Scientist: The target is a globin domain-containing protein from Adineta: MGCSDSKSADALQPASDELDNMKARLTQRLLNRDATKTHSKNAFAAVLNKYPDAKKVFRVPETTSADTQLVDTKEVKAASDKILSHYMDLAKTADSNLDDAIQKKAEELKKQGVKAEHVKCYGEALAQNAVKDTDNKLTAEEEKAWKNSVNNITAKLTAAMNKLP

The starting minibinder is: SLERLIRRIRRERKIAIRLFRQGKFIKAIEKLIDIKDLVHERISKIKDEIDELENKDKKKIKKLKREIKRLRRILKILFAMLKAAWKRI

Computed backbone of the complex, before any changes:
Amino acid sequence: MGCSDSKSADALQPASDELDNMKARLTQRLLNRDATKTHSKNAFAAVLNKYPDAKKVFRVPETTSADTQLVDTKEVKAASDKILSHYMDLAKTADSNLDDAIQKKAEELKKQGVKAEHVKCYGEALAQNAVKDTDNKLTAEEEKAWKNSVNNITAKLTAAMNKLP
Amino acid sequence: SLERLIRRIRRERKIAIRLFRQGKFIKAIEKLIDIKDLVHERISKIKDEIDELENKDKKKIKKLKREIKRLRRILKILFAMLKAAWKRI
Repeated sequence: MGCSDSKSADALQPASDELDNMKARLTQRLLNRDATKTHSKNAFAAVLNKYPDAKKVFRVPETTSADTQLVDTKEVKAASDKILSHYMDLAKTADSNLDDAIQKKAEELKKQGVKAEHVKCYGEALAQNAVKDTDNKLTAEEEKAWKNSVNNITAKLTAAMNKLP
Repeated sequence: SLERLIRRIRRERKIAIRLFRQGKFIKAIEKLIDIKDLVHERISKIKDEIDELENKDKKKIKKLKREIKRLRRILKILFAMLKAAWKRI
């Protein structure tokens, strides 16, 4: 127990923090890829297909196709990029500040008329789309870090949005 | 050019190997992922170039497909190196 456990725990604690920091940087790198912009557009298409009110909420023309092969209009790109930027901002946020950042983003989204179910649908699709991408394959460890991060952000955002009046 | 990219990849791969030998496995993993992303990006650009040619220059398309094949062999090596580095942490 004594000195050996204490010294080993101290040495492992810096390595564990380093691994957690690497996972955070990995998530940020993945969110910043060009391929992820496509994954985001396809995730947004899933929201439009499942929720008829989403076109109005996100100010997308009613003539926009809701299939998974999204029409590449400037309105669809702008909406999907904006949602993705919220995920990037939160992924960059230190753990000690994350709850406050989540609350602020949830308030912003709800003020725009966005519903928790829209965010849940988007986040689930975003998490899966990167994993399914055979042209930009992830290692198993990248896949796990990605899913954990995106799902955590999605869960916290939706929970915060559901608590708002 | 492809040859400039491959020289960059070889240089960066040597750095990753040095980090791995020093026991700096997390840094080695991040370097290897950076290289993997560069290779994916180049393959995507080459595929776009092939699509723009629309079968109008079969010799150039054949050359571009050979470049993709070479880059895919590099990806295979990178994934093996990443697997080895991930096992160490």

Colleague: None of these binders has been made or tested, so all structures and binding effects are predictions.

Scientist: The first step combines K36A, K47E, F79M and L82F. On binder helix 2, K36 and K47 form salt bridges with target E142 and D135. On helix 3, F79 rests against target K137, L138 and T139, and L82 against T139. Is the target predicted to be held more firmly?

Colleague: No, far less firmly, with no reliable pose. Losing both salt bridges may matter, but the edits can't be separated.

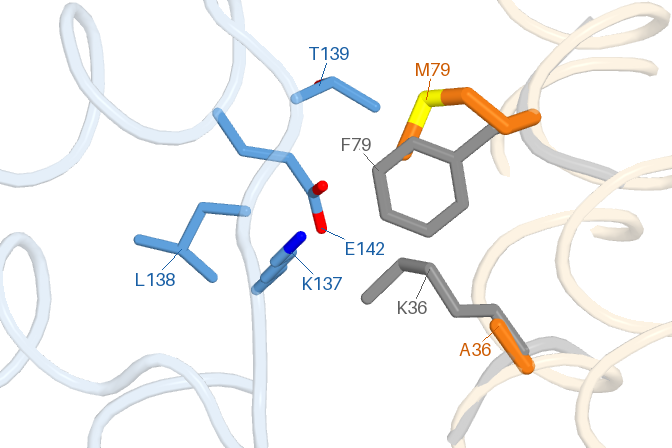
F79M and K36A near target K137, L138, T139 and E142, overlaid on the earlier pose, with old side chains gray, new ones orange and target residues blue. The close-ups each come from a single predicted structure, whose polar contacts are dashed; the text counts only contacts that most of the models share.

Scientist: D37P replaces a helix 2 aspartate that only grazes target R29 and R33. What is the predicted effect?

Colleague: Decline, and a large one. No dependable pose emerges, probably because proline lacks a backbone NH and disrupts the helix.

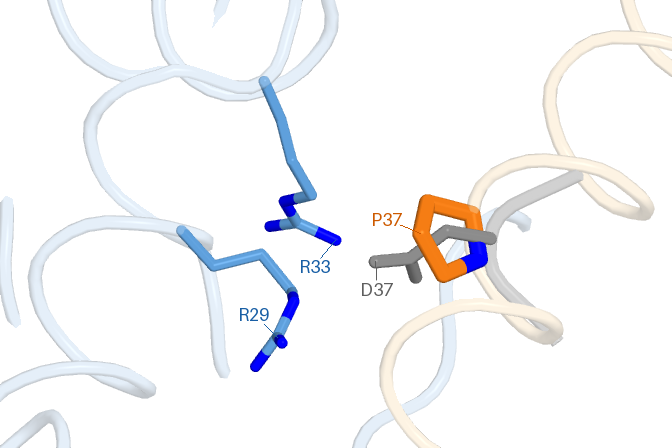
D37P near target R29 and R33, overlaid on the earlier pose.

Scientist: Take I33E, H40Y, F79Y and W86R together. I33 contacts target L26, R29 and E142, while H40 touches target N136 and hydrogen-bonds to D135's backbone. F79 covers target K137 through T139, and W86 meets target M22 and E141. Would predicted binding differ?

Colleague: Yes, it is much weaker, and the placement is uncertain. Putting charges at two hydrophobic contacts could be costly, though no edit is isolated.

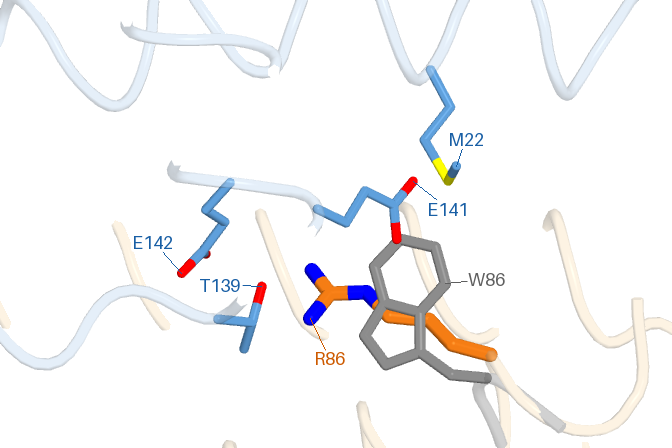
W86R with target M22, T139, E141 and E142.

Scientist: I'm tempted to drop the combination I33V, K47Y, F79M and L82M. It alters the contacts with target L26, R29 and E142, the bridge to D135, and the packing around T139. Would I miss a better binder?

Colleague: No, predicted binding falls sharply. Without a trustworthy pose, I can't say which change is responsible.

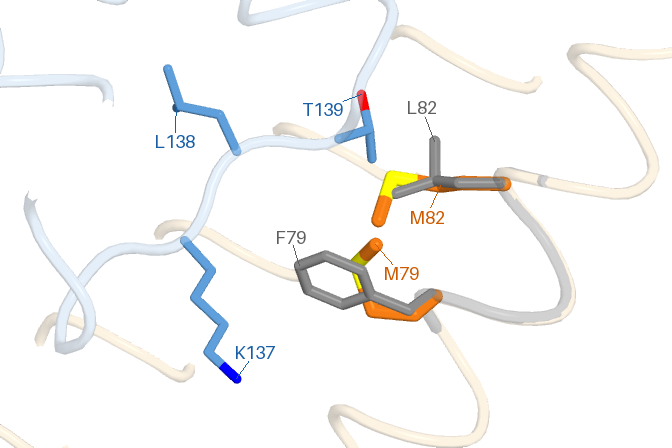
F79M and L82M near target K137, L138 and T139, overlaid on the earlier pose.

Scientist: K36S alone removes the lysine paired with target E142. Does the variant lose predicted affinity?

Colleague: Yes, a great deal, and it finds no convincing pose. Serine is short and neutral, which suggests the salt bridge matters.

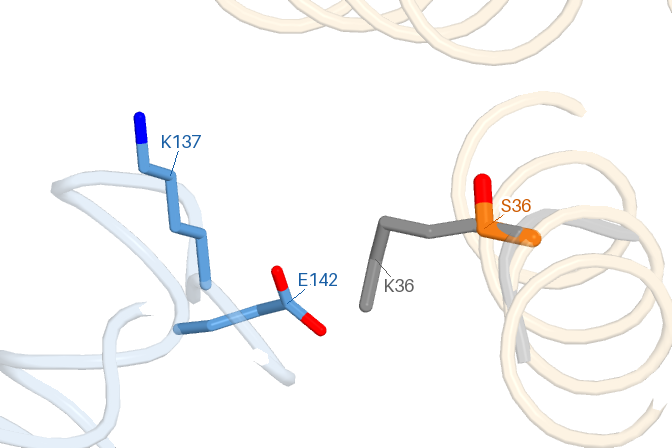
K36S near target K137 and E142, overlaid on the earlier pose.

Scientist: I'm curious whether K36I, replacing that same partner of target E142, gives a firmer modelled grip than the baseline.

Colleague: No, a far looser one, again with no reliable placement. Hydrophobic bulk apparently can't replace lysine's charge and reach.

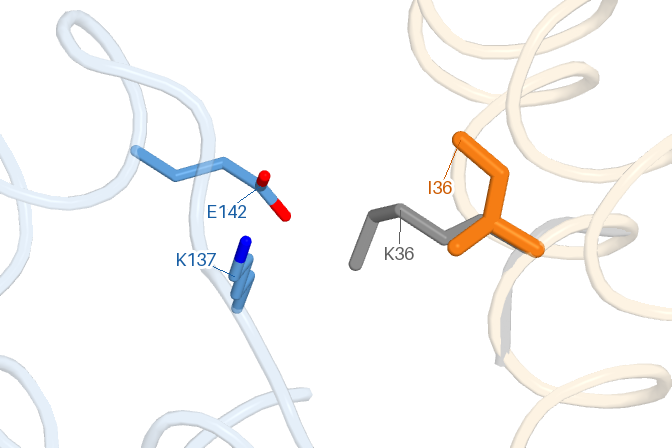
K36I near target K137 and E142, overlaid on the earlier pose.

Scientist: D37L puts leucine where aspartate brushes target R29 and R33. A verdict on the predicted effect?

Colleague: Improvement, so this becomes the baseline. L37 nestles against target R29 and L30, plausibly using the nonpolar stem of the arginine. Binder E30 gains a salt bridge to target R29, K36 a hydrogen bond to target K137's backbone, and W86 a contact with target L19, although I33 leaves R29.

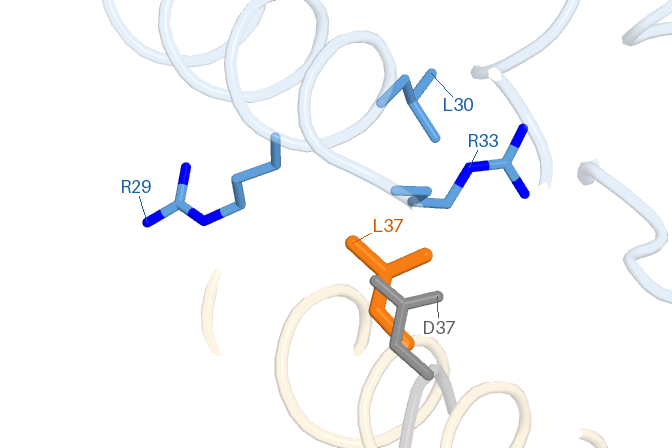
D37L with target R29, L30 and R33.

Scientist: E30I replaces a helix 2 glutamate that touches target M22 and bridges to R25 and R29. Would modelled binding change?

Colleague: Yes, it weakens greatly, leaving no credible pose. Isoleucine might suit the methionine, but it can't balance the arginines' charge.

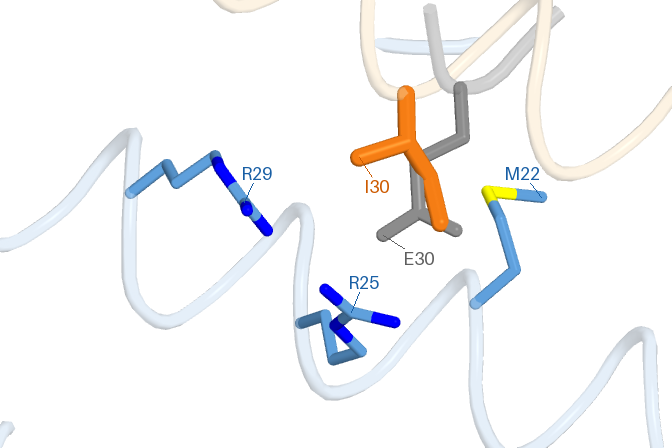
E30I with target M22, R25 and R29.

Scientist: L37V shortens the side chain lying against target R29 and L30. Would skipping it mean missing a better binder?

Colleague: No, predicted binding declines, so L37 stays. Valine touches target R33 instead, and binder E30 loses its bridge to target R29 as other contacts rearrange. Valine may be too short to fill leucine's place, and it favors helices less.

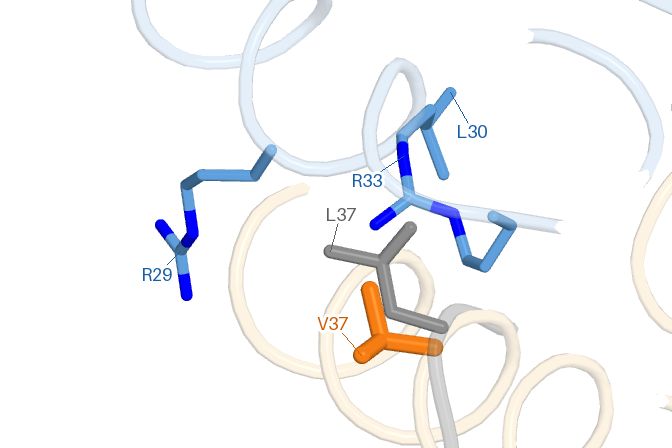
L37V with target R29, L30 and R33, the old binder overlaid on the new pose.

Scientist: Now D34S, K36E, F79Y and W86R. D34 pairs with target R29, and K36 with target E142 and K137's backbone. F79 lies on target K137 through T139, and W86 on target L19, M22 and E141. Is predicted affinity lost?

Colleague: Yes, heavily, and the pose is unresolved. K36E would set a negative charge against target E142, but the other edits could contribute too.

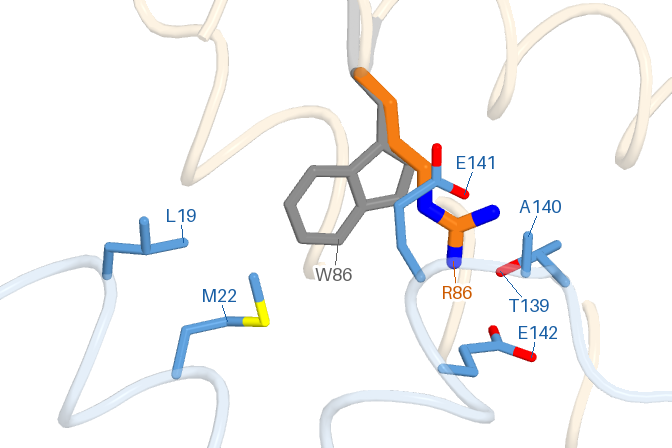
W86R near target L19, M22 and T139 through E142, overlaid on the earlier pose.

Scientist: Does K36Y, replacing the lysine that links to target E142 and K137's backbone, tighten the predicted hold?

Colleague: No, it loosens it greatly, with no dependable pose. Tyrosine can donate a hydrogen bond but is neutral, so positive charge looks like the requirement.

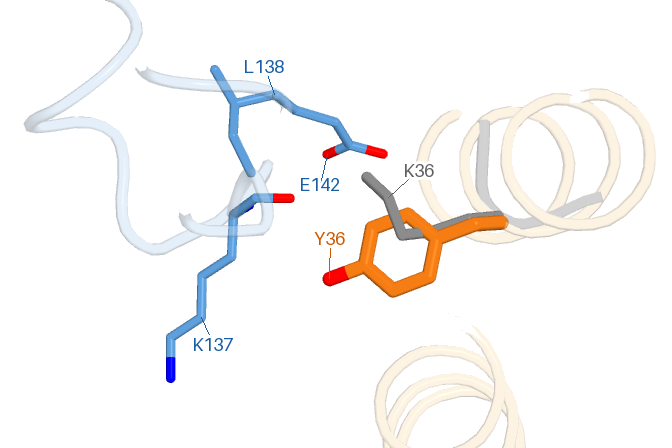
K36Y near target K137, L138 and E142, overlaid on the earlier pose.

Scientist: L82E makes the helix 3 leucine against target T139 acidic. Your prediction?

Colleague: Improvement, and it joins L37 in the baseline. E82 keeps touching target T139 and adds a hydrogen bond to it, while binder I29 picks up target M22. These gains may outweigh E82's proximity to the like-charged target E142 and the loss of hydrogen bonds from binder K36 and H40 to the target's backbone.

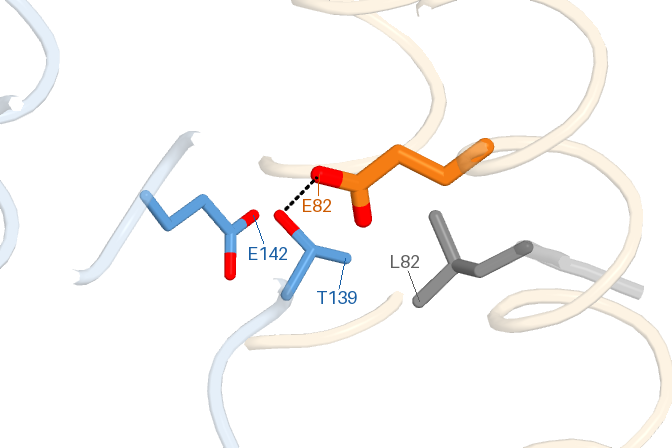
L82E with target T139 and E142.

Scientist: F79L removes the ring lying across target K137, L138 and T139. Would predicted binding be any different?

Colleague: Yes, weaker. Leucine only skims target T139, so it probably gives up the ring's packing on this loop without compensation.

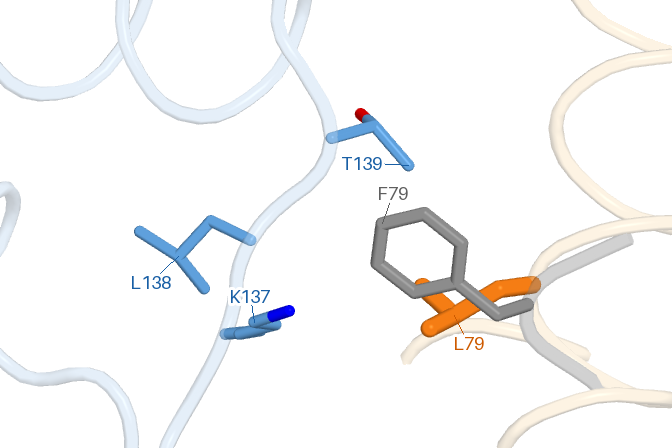
F79L with target K137, L138 and T139.

Scientist: K24L changes a binder loop residue with no lasting target contact. Would I miss an improvement by dropping it?

Colleague: No, predicted binding is about the same, and the baseline keeps K24. Leucine makes no lasting contact either.

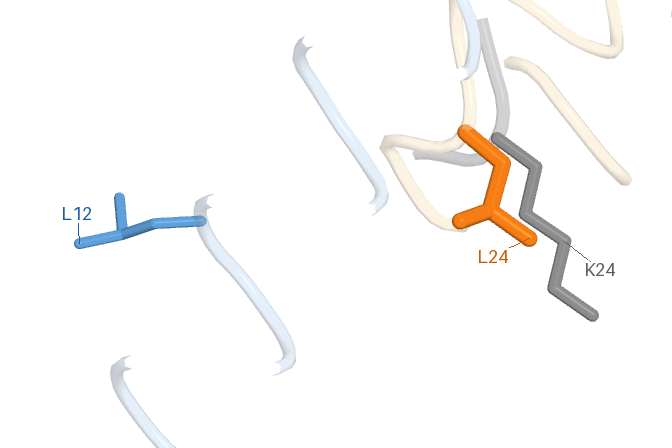
K24L with target L12.

Scientist: Consider I26V, I33L, L37D and F79N. On helix 2, I26 contacts target E18, L19 and M22, I33 target L26 and E142, and L37 target R29 and L30. F79 still spans target K137 through T139. Does predicted affinity fall?

Colleague: No, it rises, and all four edits enter the baseline. V26 keeps the same partners. L33 sits against target L26 and R29, with a backbone hydrogen bond to R29, and the restored D37 now forms a salt bridge with that arginine. N79 touches only target T139, while binder H40 and S44 reach target R33 and D34.

Tighter engagement of target R29 may offset the lost ring, but no single edit can be credited. Aspartate fared worse than leucine at 37 earlier, so its value seems to depend on its neighbors.

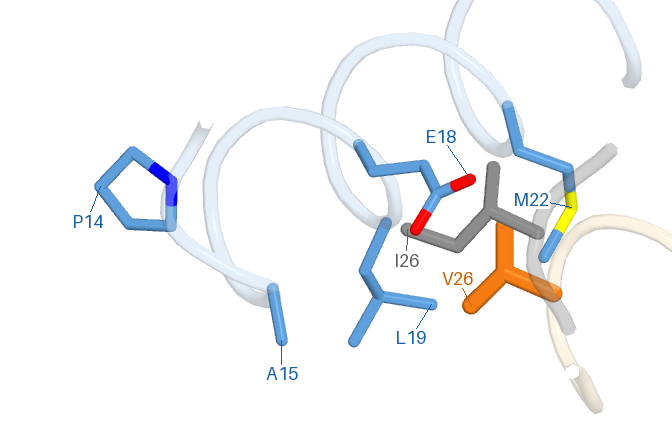
I26V with target P14, A15, E18, L19 and M22.

Scientist: W86L replaces the helix 3 tryptophan now resting on target M22, K23 and E141. Is the modelled hold firmer?

Colleague: No, far weaker, with no reliable pose. Leucine is hydrophobic too, so the broad ring is probably what matters.

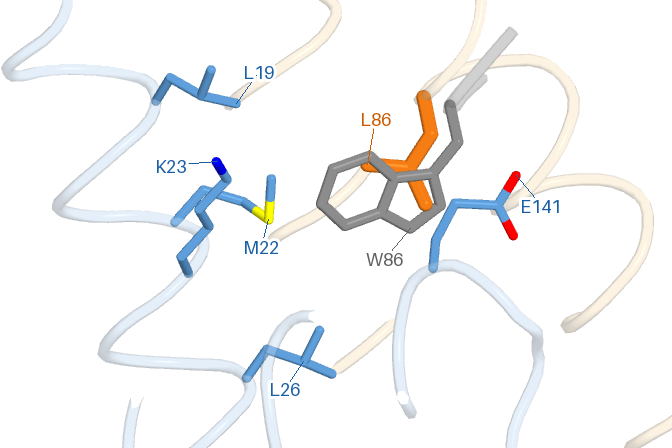
W86L with target L19, M22, K23, L26 and E141.

Scientist: Then R4E, V26Y, N79F and E82K. R4, on helix 1, has no persistent target contact. V26 meets target E18, L19 and M22, N79 touches target T139, and E82 lies near target E142. What is predicted?

Colleague: Decline, a steep one. The pose shifts, with E4 still making no steady contact and Y26 touching target L19 and M22. F79 regains target K137 and L138, and K82 bridges to target E142, but binder K36 loses its own bridge there. Binder E30 also leaves target M22, and L33 loses its hydrogen bond to target R29. Tyrosine's bulk or competition between the lysines could be responsible.

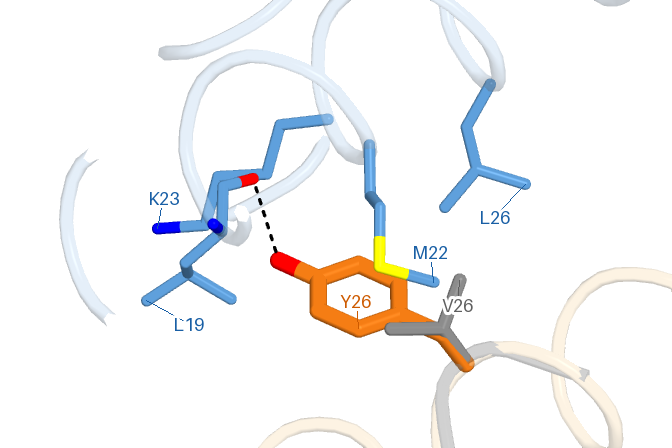
V26Y with target L19, M22, K23 and L26, the old binder overlaid on the new pose.

Scientist: Which design comes out best overall?

Colleague: The one carrying I26V, I33L, F79N and L82E, with aspartate back at 37. It has a confidently modelled interface and is predicted to bind far better than the start.

Its sequence is: SLERLIRRIRRERKIAIRLFRQGKFVKAIEKLLDIKDLVHERISKIKDEIDELENKDKKKIKKLKREIKRLRRILKILNAMEKAAWKRI

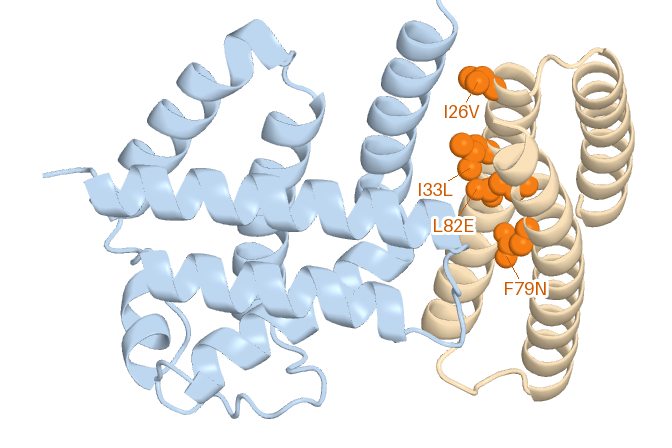
The final complex, with the target pale blue, the binder pale orange and side chains that differ from the start as orange spheres.

Scientist: So what does this target want from a binder?

Colleague: The predictions favor charge pairing around a hydrophobic patch. Binder K36 supplies a long, positive side chain for target E142. Acidic E30, D34 and D37 surround target R29, with E30 also reaching R25, and binder K27 pairs with target E18. Aliphatic residues at binder 26, 29 and 33 and a broad tryptophan at 86 cover target L19, M22 and L26 between them.

Other binder positions are more flexible. Leucine or aspartate can serve at 37, depending on context. Beside target T139, glutamate is favored over leucine at 82, and phenylalanine over leucine at 79, although the best design has asparagine there.

The predictions argue against removing the charge at 30 or 36, shrinking W86, or placing proline or valine at 37. They also caution against adding a salt bridge in a way that costs established contacts.